# Tuning a nanobody against chorismate mutase

The surface this nanobody covers on chorismate mutase, a protein from Silvanigrellaceae, is almost entirely helical. It mixes nonpolar side chains with amides and charges of both signs.

Target sequence: MKKTILSFLLVLSFPSVYACSDHESASNNIKHEKTEKCEDLNCVRKHIDEINKEIISLLAKRMEYVNLAGEIKLKNNIATAYDKKRSDHVVDTAEEFGKSKGLPEGFTKSVFQVIVDKSAENEQKNMDQVKVKK

Starting nanobody: QVQLQESGGGLVQAGGSLRLSCKASGITVSRHRMTWYRQAPGKERELVALILTIGYTNTVDSVKGRFTISRDNVQNTVYLEMNNLKPEDTAVYYCNAYDYNKRENYWGQGTQVTVSS

Structure prediction before any mutation:
Amino acid sequence: MKKTILSFLLVLSFPSVYACSDHESASNNIKHEKTEKCEDLNCVRKHIDEINKEIISLLAKRMEYVNLAGEIKLKNNIATAYDKKRSDHVVDTAEEFGKSKGLPEGFTKSVFQVIVDKSAENEQKNMDQVKVKK
Amino acid sequence: QVQLQESGGGLVQAGGSLRLSCKASGITVSRHRMTWYRQAPGKERELVALILTIGYTNTVDSVKGRFTISRDNVQNTVYLEMNNLKPEDTAVYYCNAYDYNKRENYWGQGTQVTVSS
């Protein structure tokens, strides 16, 4: 038996190892795991600006799926983009997830309400550009 | 610059067939909602057929079973196969591409289809 126990030890000392791994993720997670030290406002603003670019990229990707949802609605003869139950679920789920990430109560809800409303408005306008017959 | 160029129109006897082509440049047809419209003299432009980015196709009832829209992503071209043509199909046929993000329509110049009795 080769010391599977050895692996136990590694797990226990995982500060480095298992480290934690970063399933670590890559990427943009580092905002919460490691905040770079800034000594002036320009440094802080540079980091915020880079994070804003990532947020905008994800919004663009989200809009791609909103456009596809509109196409599926057209295929299924659904004329209205907005779905109150779905929209409320998305906003409520986002608020709970935002709180689990340490964001202030109500913050994520307010942001996602705008995202959902503007996405539905855009989806509706795109669907209205073509009348799919009966 | 987005350009749509229709071709394949002409004069045909009732019961005949034509295939219209819409060659696109400046856009990718697979990423746009593509539509054929037609306009007969003195009438409003009307939708005839569409193909969605997801590949779903639909045609209006008056041409269902006679007209088929398709696309060739390699040639960046959309087709309208028109069979069993009737005099009431006589119109200028327009290709249209719709950009979801800009909410803009791009139109071709049109191609005349004339169906004689």
């Amino acid at each position: 038996m080769k010391k599977t126990i050895l692996s136990f030890l590694l797990v226990l000392s995982f500060p480095s190892v298992y480290a934690c791994s970063d399933h670590e993720s890559a990427s943009n997670n580092i905002k919460h795991e490691k905040t770079e030290k800034c000594e002036d406002l320009n440094c802080v603003r540079k980091h915020i600006d880079e994070i804003n670019k990532e947020i905008i990229s994800l919004l663009a990707k989200r809009m791609e799926y909103v456009n596809l949802a509109g196409e599926i609605k057209l295929k299924n003869n659904i004329a209205t983009a907005y779905d109150k139950k779905r929209s409320d679920h998305v906003v409520d789920t986002a608020e709970e997830f935002g709180k689990s990430k340490g964001l202030p109560e109500g913050f994520t809800k307010s942001v996602f309400q705008v995202i959902v409303d503007k996405s539905a408005e855009n989806e509706q306008k795109n669907m209205d550009q073509v009348k799919v017959k009966k | 610059q987005v350009q749509l160029q229709e071709s394949g129109g002409g004069l045909v006897q009732a019961g005949g067939s034509l295939r219209l082509s819409c060659k696109a440049s400046g856009i990718t047809v697979s990423r746009h909602r593509m539509t054929w419209y037609r306009q007969a003299p003195g009438k409003e432009r009307e939708l005839v057929a569409l193909i969605l980015t997801i590949g779903y196709t639909n045609t209006v009832d008056s041409v269902k079973g006679r007209f088929t829209i398709s696309r060739d992503n390699v040639q960046n071209t959309v087709y309208l196969e028109m069979n069993n043509l009737k005099p009431e199909d006589t119109a200028v046929y327009y290709c249209n591409a719709y950009d979801y993000n800009k909410r803009e329509n791009y139109w071709g110049q049109g191609t005349q289809v004339t169906v004689s009795s």

Every structure and every effect on binding here is a computer prediction, not a measurement. Residues are numbered sequentially along each chain, without an antibody numbering scheme. Each mutant carries swaps in the nanobody and is compared with the best design so far, initially the starting sequence.

## L52V/I54K

Problem: In CDR2, L52 and I54 both rest against target E71, and the I54 backbone hydrogen-bonds to it. Is L52V/I54K predicted to outperform the start?

Solution: No, it falls far behind, with no reliable placement on the target. Valine shortens one contact, and lysine may be repelled by target K75, but either swap could be responsible.

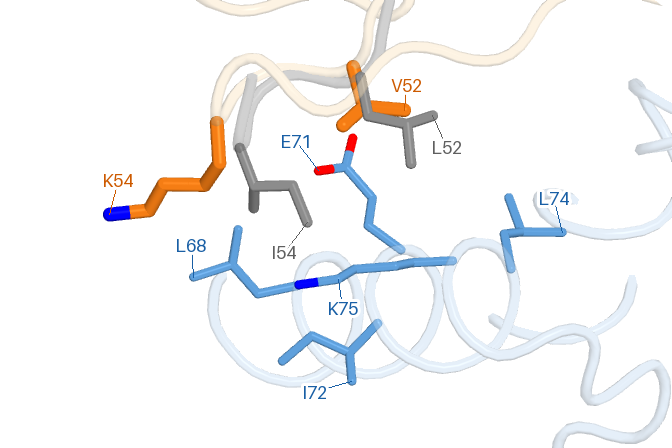
L52V/I54K overlaid on the earlier pose near target E71 and K75, with old side chains gray, new ones orange and target residues blue. Here and below, any dashes link polar atoms that lie close in one sampled model; a bond that most other predictions lack is treated as absent in the text.

## N101D/R103Q

Problem: In CDR3, N101 hydrogen-bonds to target N67, while R103 lies against the similarly charged target K125. Does N101D/R103Q improve or worsen predicted binding?

Solution: It worsens it greatly, leaving the binding geometry uncertain. Removing a like-charge pairing sounds helpful, and the contacts do not explain the loss.

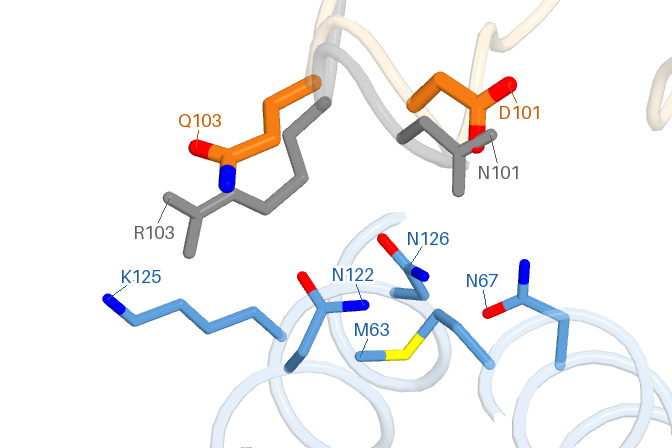
N101D/R103Q overlaid on the earlier pose near target N67 and K125.

## I54W/R103N

Problem: I54 touches target E71, and R103 touches target K125. Up, down or flat: where does I54W/R103N send predicted binding?

Solution: Far down, with no dependable pose. Tryptophan may crowd the helix, or asparagine may be too short to replace arginine's contact.

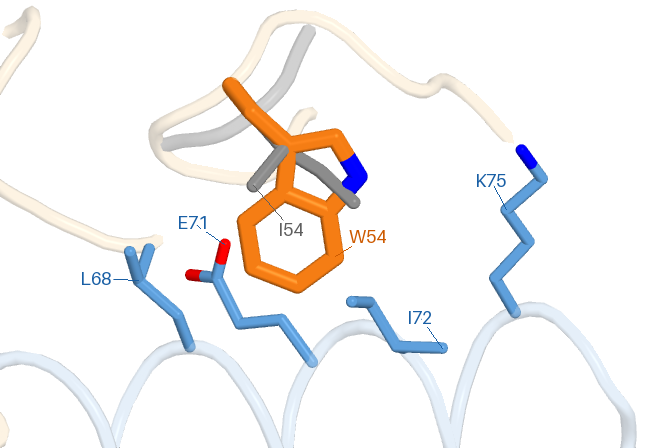
I54W overlaid on the earlier pose near target L68, E71, I72 and K75.

## T53I/Y98F

Problem: T53 in CDR2 hydrogen-bonds to target E71 through both side chain and backbone. Y98 in CDR3 hydrogen-bonds to target N126 and lies against it and target Q129. Is T53I/Y98F likely to gain or lose affinity?

Solution: It is likely to gain, and becomes the best design so far. I53 keeps the backbone bond and reaches target L68, F98 keeps the ring contacts, and R103 gains a hydrogen bond to target N122. Nonpolar contact with leucine plausibly outweighs the lost hydroxyl bonds, though the swaps share the credit. Both carry forward.

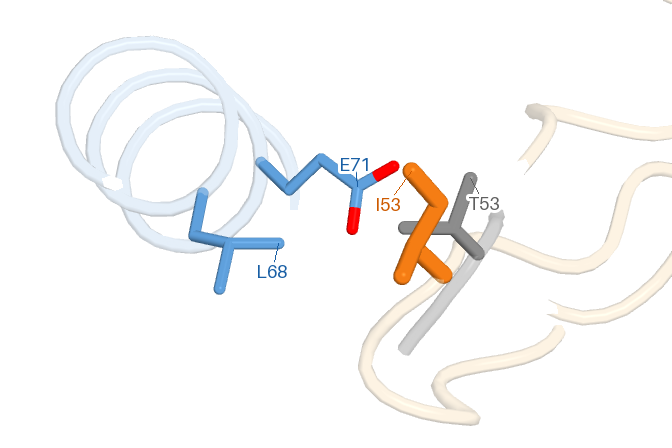
T53I beside target L68 and E71.

## Y56Q/F98E

Problem: Y56 in CDR2 leans on target K75, and F98 covers target N126 and Q129. Is Y56Q/F98E predicted to beat the T53I/Y98F design?

Solution: No, it does far worse and cannot be placed with confidence. Both rings give way to flexible polar chains, probably sacrificing broad contact surfaces.

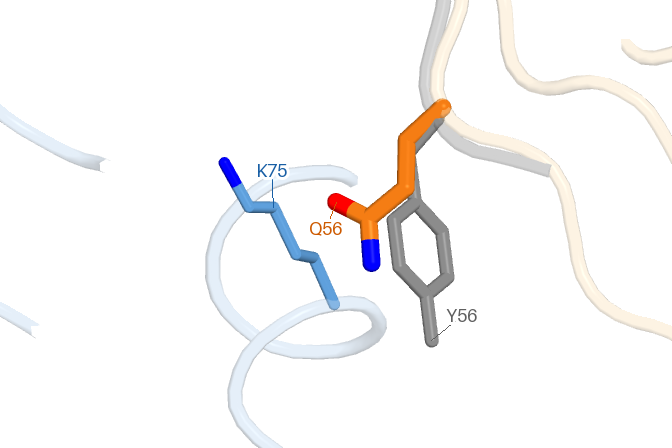
Y56Q overlaid on the earlier pose beside target K75.

## I54L/F98L

Problem: I54 now touches target I72 as well as E71, while F98 meets target N126 and Q129. Does I54L/F98L help or hurt modelled binding?

Solution: It hurts badly, and no convincing pose emerges. Both positions stay nonpolar, which suggests that shape matters at one or both.

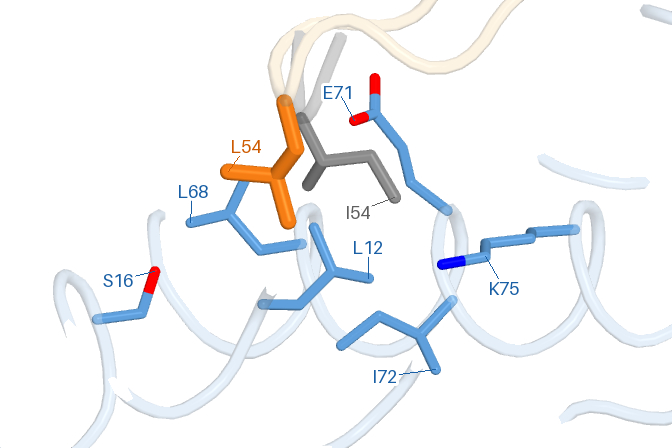
I54L overlaid on the earlier pose near target L68, E71, I72 and K75.

## R33Q/Y100Q

Problem: R33 in CDR1 hydrogen-bonds to the backbone of target N126 and touches target V130. Y100 in CDR3 contacts target N67, E71 and N126, hydrogen-bonding to the latter two. Is predicted binding up, down or flat with R33Q/Y100Q?

Solution: Sharply down, with the pose unresolved. Glutamine can form hydrogen bonds, but probably lacks arginine's reach and tyrosine's breadth.

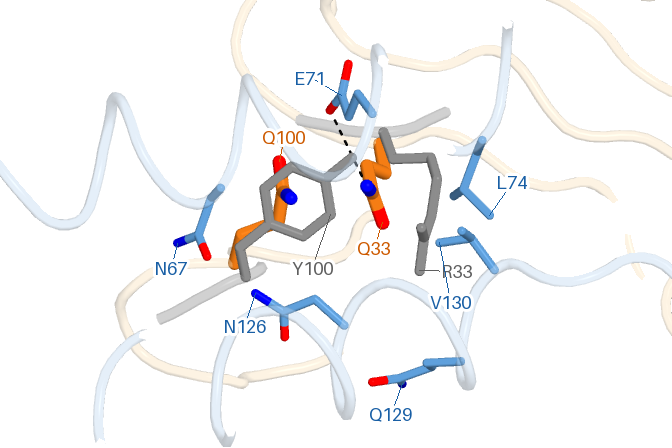
R33Q/Y100Q with target N67, E71, N126 and V130.

## R31K/Y100W

Problem: In the best design so far, R31 in CDR1 forms a salt bridge with target E64, and Y100 spans target N67, E71 and N126. Should we expect R31K/Y100W to gain or lose affinity?

Solution: Expect a large loss, with no trustworthy pose. Lysine preserves the charge, so suspicion leans toward tryptophan, which is bulkier and lacks tyrosine's hydroxyl for bonding to target E71.

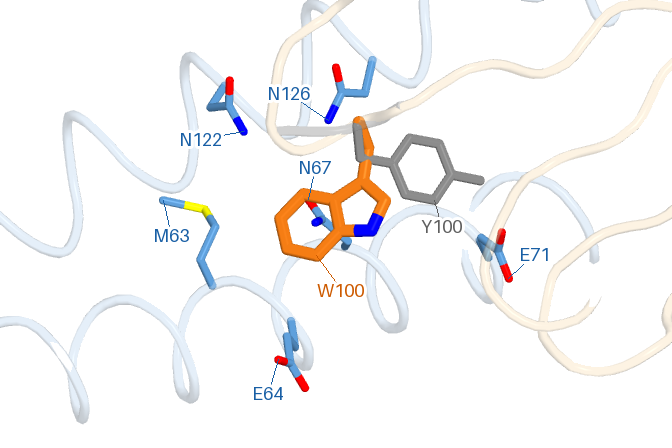
Y100W overlaid on the earlier pose near target N67, E71 and N126.

## Y56W/R103W

Problem: Y56 touches target K75, while R103 hydrogen-bonds to target N122 and lies along target K125. Is Y56W/R103W predicted to outperform the best design so far?

Solution: No, it is about level and is not kept. W56 adds contact with target L74. W103 touches target K125 and Q129 and hydrogen-bonds to target N126, but the bond to target N122 and the R31 salt bridge disappear. Gains and losses may cancel.

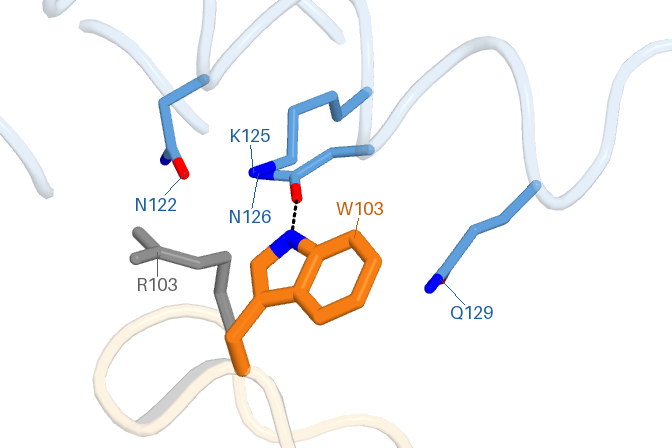
R103W near target N122, K125, N126 and Q129, with the old binder overlaid on the new pose.

## Y100K/R103F

Problem: Y100 hydrogen-bonds to target E71 and N126, and R103 to target N122. Does Y100K/R103F strengthen or weaken predicted binding?

Solution: It weakens it greatly, and the placement becomes unreliable. Lysine could pair with target E71, but probably cannot fill the ring's space. Phenylalanine also offers no side-chain hydrogen bond.

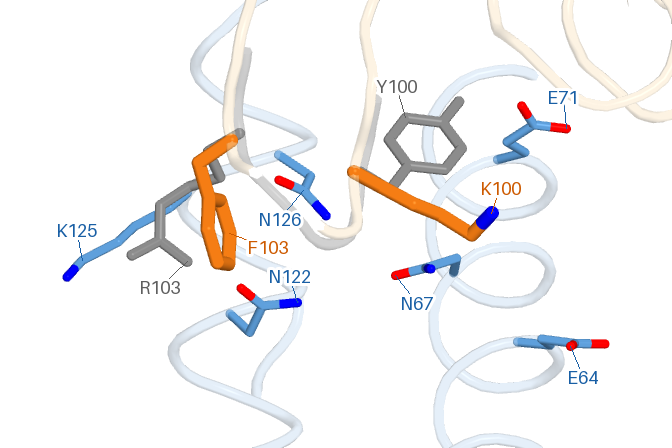
Y100K/R103F overlaid on the earlier pose near target E71, N122, K125 and N126.

## Y100W/R103Y

Problem: Y100 sits among target N67, E71 and N126, with R103 against target K125. Up, down or flat for predicted binding with Y100W/R103Y?

Solution: Far down, without a settled pose. Y100W has now fared poorly with different partners, while position 103 has tolerated a large ring, so losing Y100 is the likelier cause.

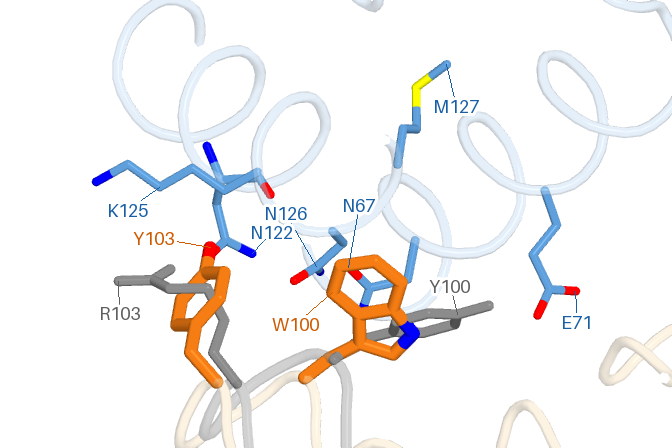
Y100W/R103Y overlaid on the earlier pose near target N67, E71, K125 and N126.

## L52W/F98E

Problem: L52 now fits against target E71 and L74, and F98 against target N126 and Q129. Is L52W/F98E likely to gain or lose affinity?

Solution: It is likely to lose a great deal, and no clear pose remains. Tryptophan may overfill the leucine's site, while glutamate puts a charge where a ring lay.

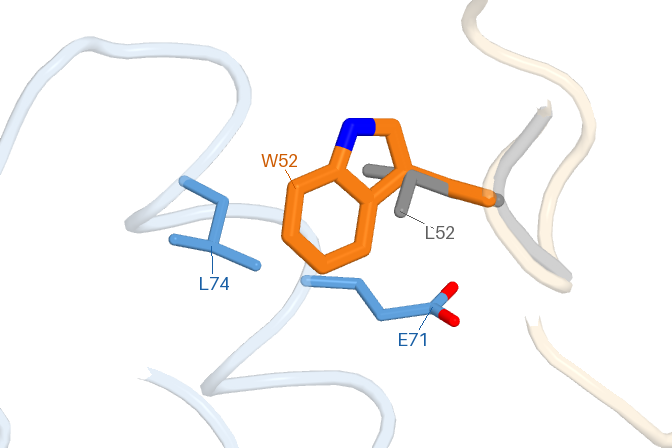
L52W overlaid on the earlier pose beside target E71 and L74.

## L52F/I53R

Problem: L52 contacts target E71 and L74, and I53 contacts target L68 and E71. Is L52F/I53R computed to beat the best design so far?

Solution: No, it trails badly, with its position on the target uncertain. Arginine may suit target L68 poorly despite the acidic residues nearby, and phenylalanine may not fit the leucine's site.

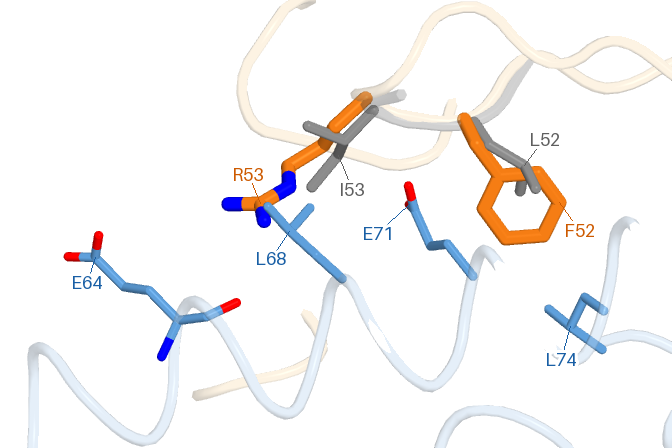
L52F/I53R overlaid on the earlier pose near target E64, L68, E71 and L74.

## I54V/Y56F

Problem: I54 rests on target E71 and I72, and Y56 on target K75. Does I54V/Y56F improve or worsen modelled binding?

Solution: It worsens it greatly, leaving no credible pose. Only a methyl-sized piece and a hydroxyl are removed, and the contacts do not explain so large an effect.

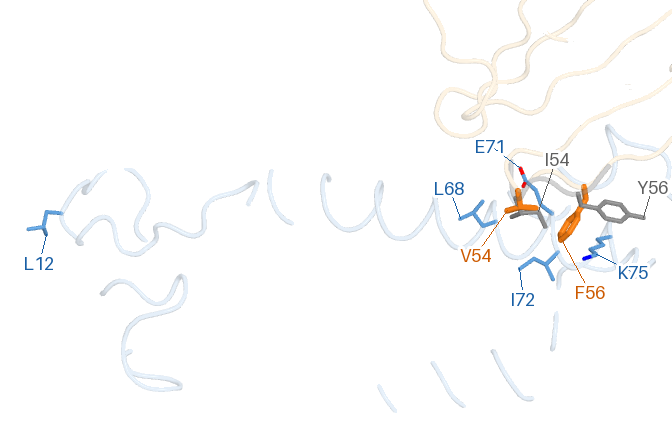
I54V/Y56F with target L68, E71, I72 and K75.

## Y56S/F98Y

Problem: Y56 meets target K75, and F98, originally a tyrosine, meets target N126 and Q129. Does Y56S/F98Y move predicted binding up, down or nowhere?

Solution: Far down. S56 still touches target K75, and Y98 regains its hydrogen bond to target N126. Serine's much smaller surface may be the cost, though the restored hydroxyl could also contribute.

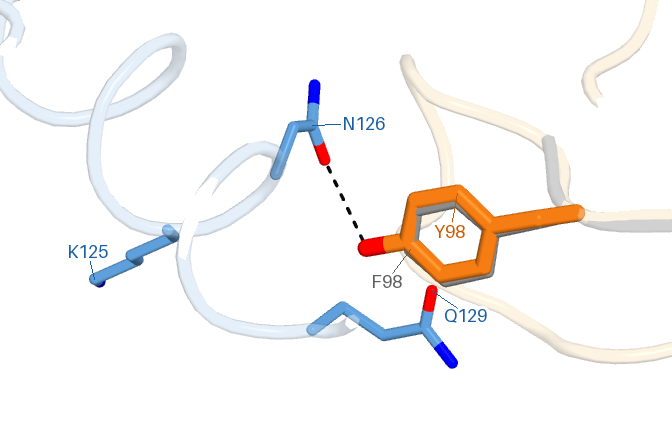
F98Y near target K125, N126 and Q129, with the old binder overlaid on the new pose.

## R33G/Y56I

Problem: R33 reaches target V130 and the backbone of target N126, while Y56 lies against target K75. Is R33G/Y56I expected to gain or lose affinity?

Solution: It is expected to lose heavily, and the pose is poorly defined. Glycine removes the arginine side chain altogether, and isoleucine offers lysine no ring to lie along. Either could be costly.

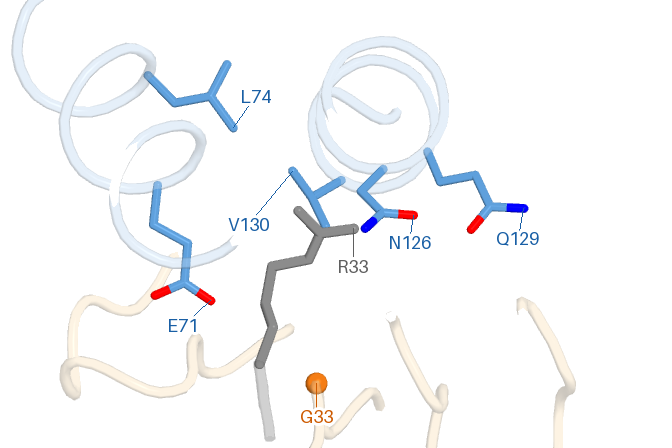
R33G with target N126, Q129 and V130.

## Y56W/N101S

Problem: Y56 touches target K75, and N101 hydrogen-bonds to target N67. Is Y56W/N101S predicted to outperform the best design so far?

Solution: Yes, and both swaps are kept. W56 covers target L74 and K75, while S101 makes no lasting target contact. The pose shifts: I54 reaches target K75, and R103 hydrogen-bonds to target N126 as its charge moves away from that of target K125. The R31 salt bridge and Y100's backbone bond to target N126 are lost.

The broader ring plausibly helps, and serine may let CDR3 resettle. Y56W only broke even alongside R103W, so neither swap can take sole credit.

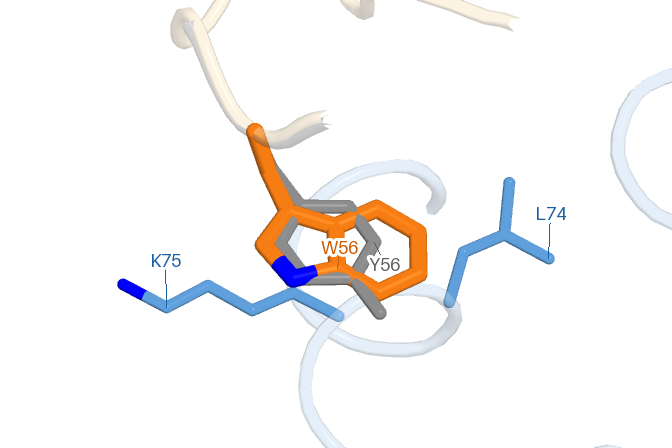
Y56W beside target L74 and K75, with the old binder overlaid on the new pose.

## The resulting design

The best design overall is T53I/Y56W/Y98F/N101S. It is predicted to bind better than the start, with moderate confidence in its interface.

Final sequence: QVQLQESGGGLVQAGGSLRLSCKASGITVSRHRMTWYRQAPGKERELVALILIIGWTNTVDSVKGRFTISRDNVQNTVYLEMNNLKPEDTAVYYCNAFDYSKRENYWGQGTQVTVSS

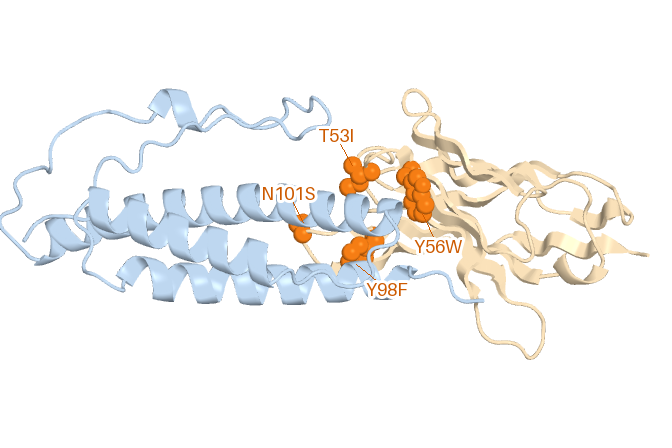
The final complex, with the target pale blue, the binder pale orange and side chains that differ from the start as orange spheres.

## What this target wants

Because every mutant pairs its swaps, preferences at single positions remain inferences.

Along target L68, E71, I72, L74 and K75, the predictions favor a closely fitted, nonpolar CDR2. That means leucine at 52 and isoleucines at 53 and 54, whose backbones hydrogen-bond to target E71. Position 56 does best with a large ring bearing a polar group, tryptophan or tyrosine.

In CDR3, they favor phenylalanine at 98 against target N126 and Q129, and tyrosine at 100 spanning target N67, E71 and N126. Position 103 suits a large hydrogen-bond donor, arginine or tryptophan, while 101 can be small and need not touch the target.

R33 supplies the reach to hydrogen-bond with target N126 and Q129. Framework residue L47 and CDR2's L50 add nonpolar contact with target V130, and framework V60 meets target V132.

The predictions argue against replacing R33, L52, I54 or Y100, even with similar residues, and against giving up the rings at 56 and 98. Adding charges to court the target's charged residues never paid off. Both predicted gains came with wider nonpolar contact, even as some polar bonds were surrendered.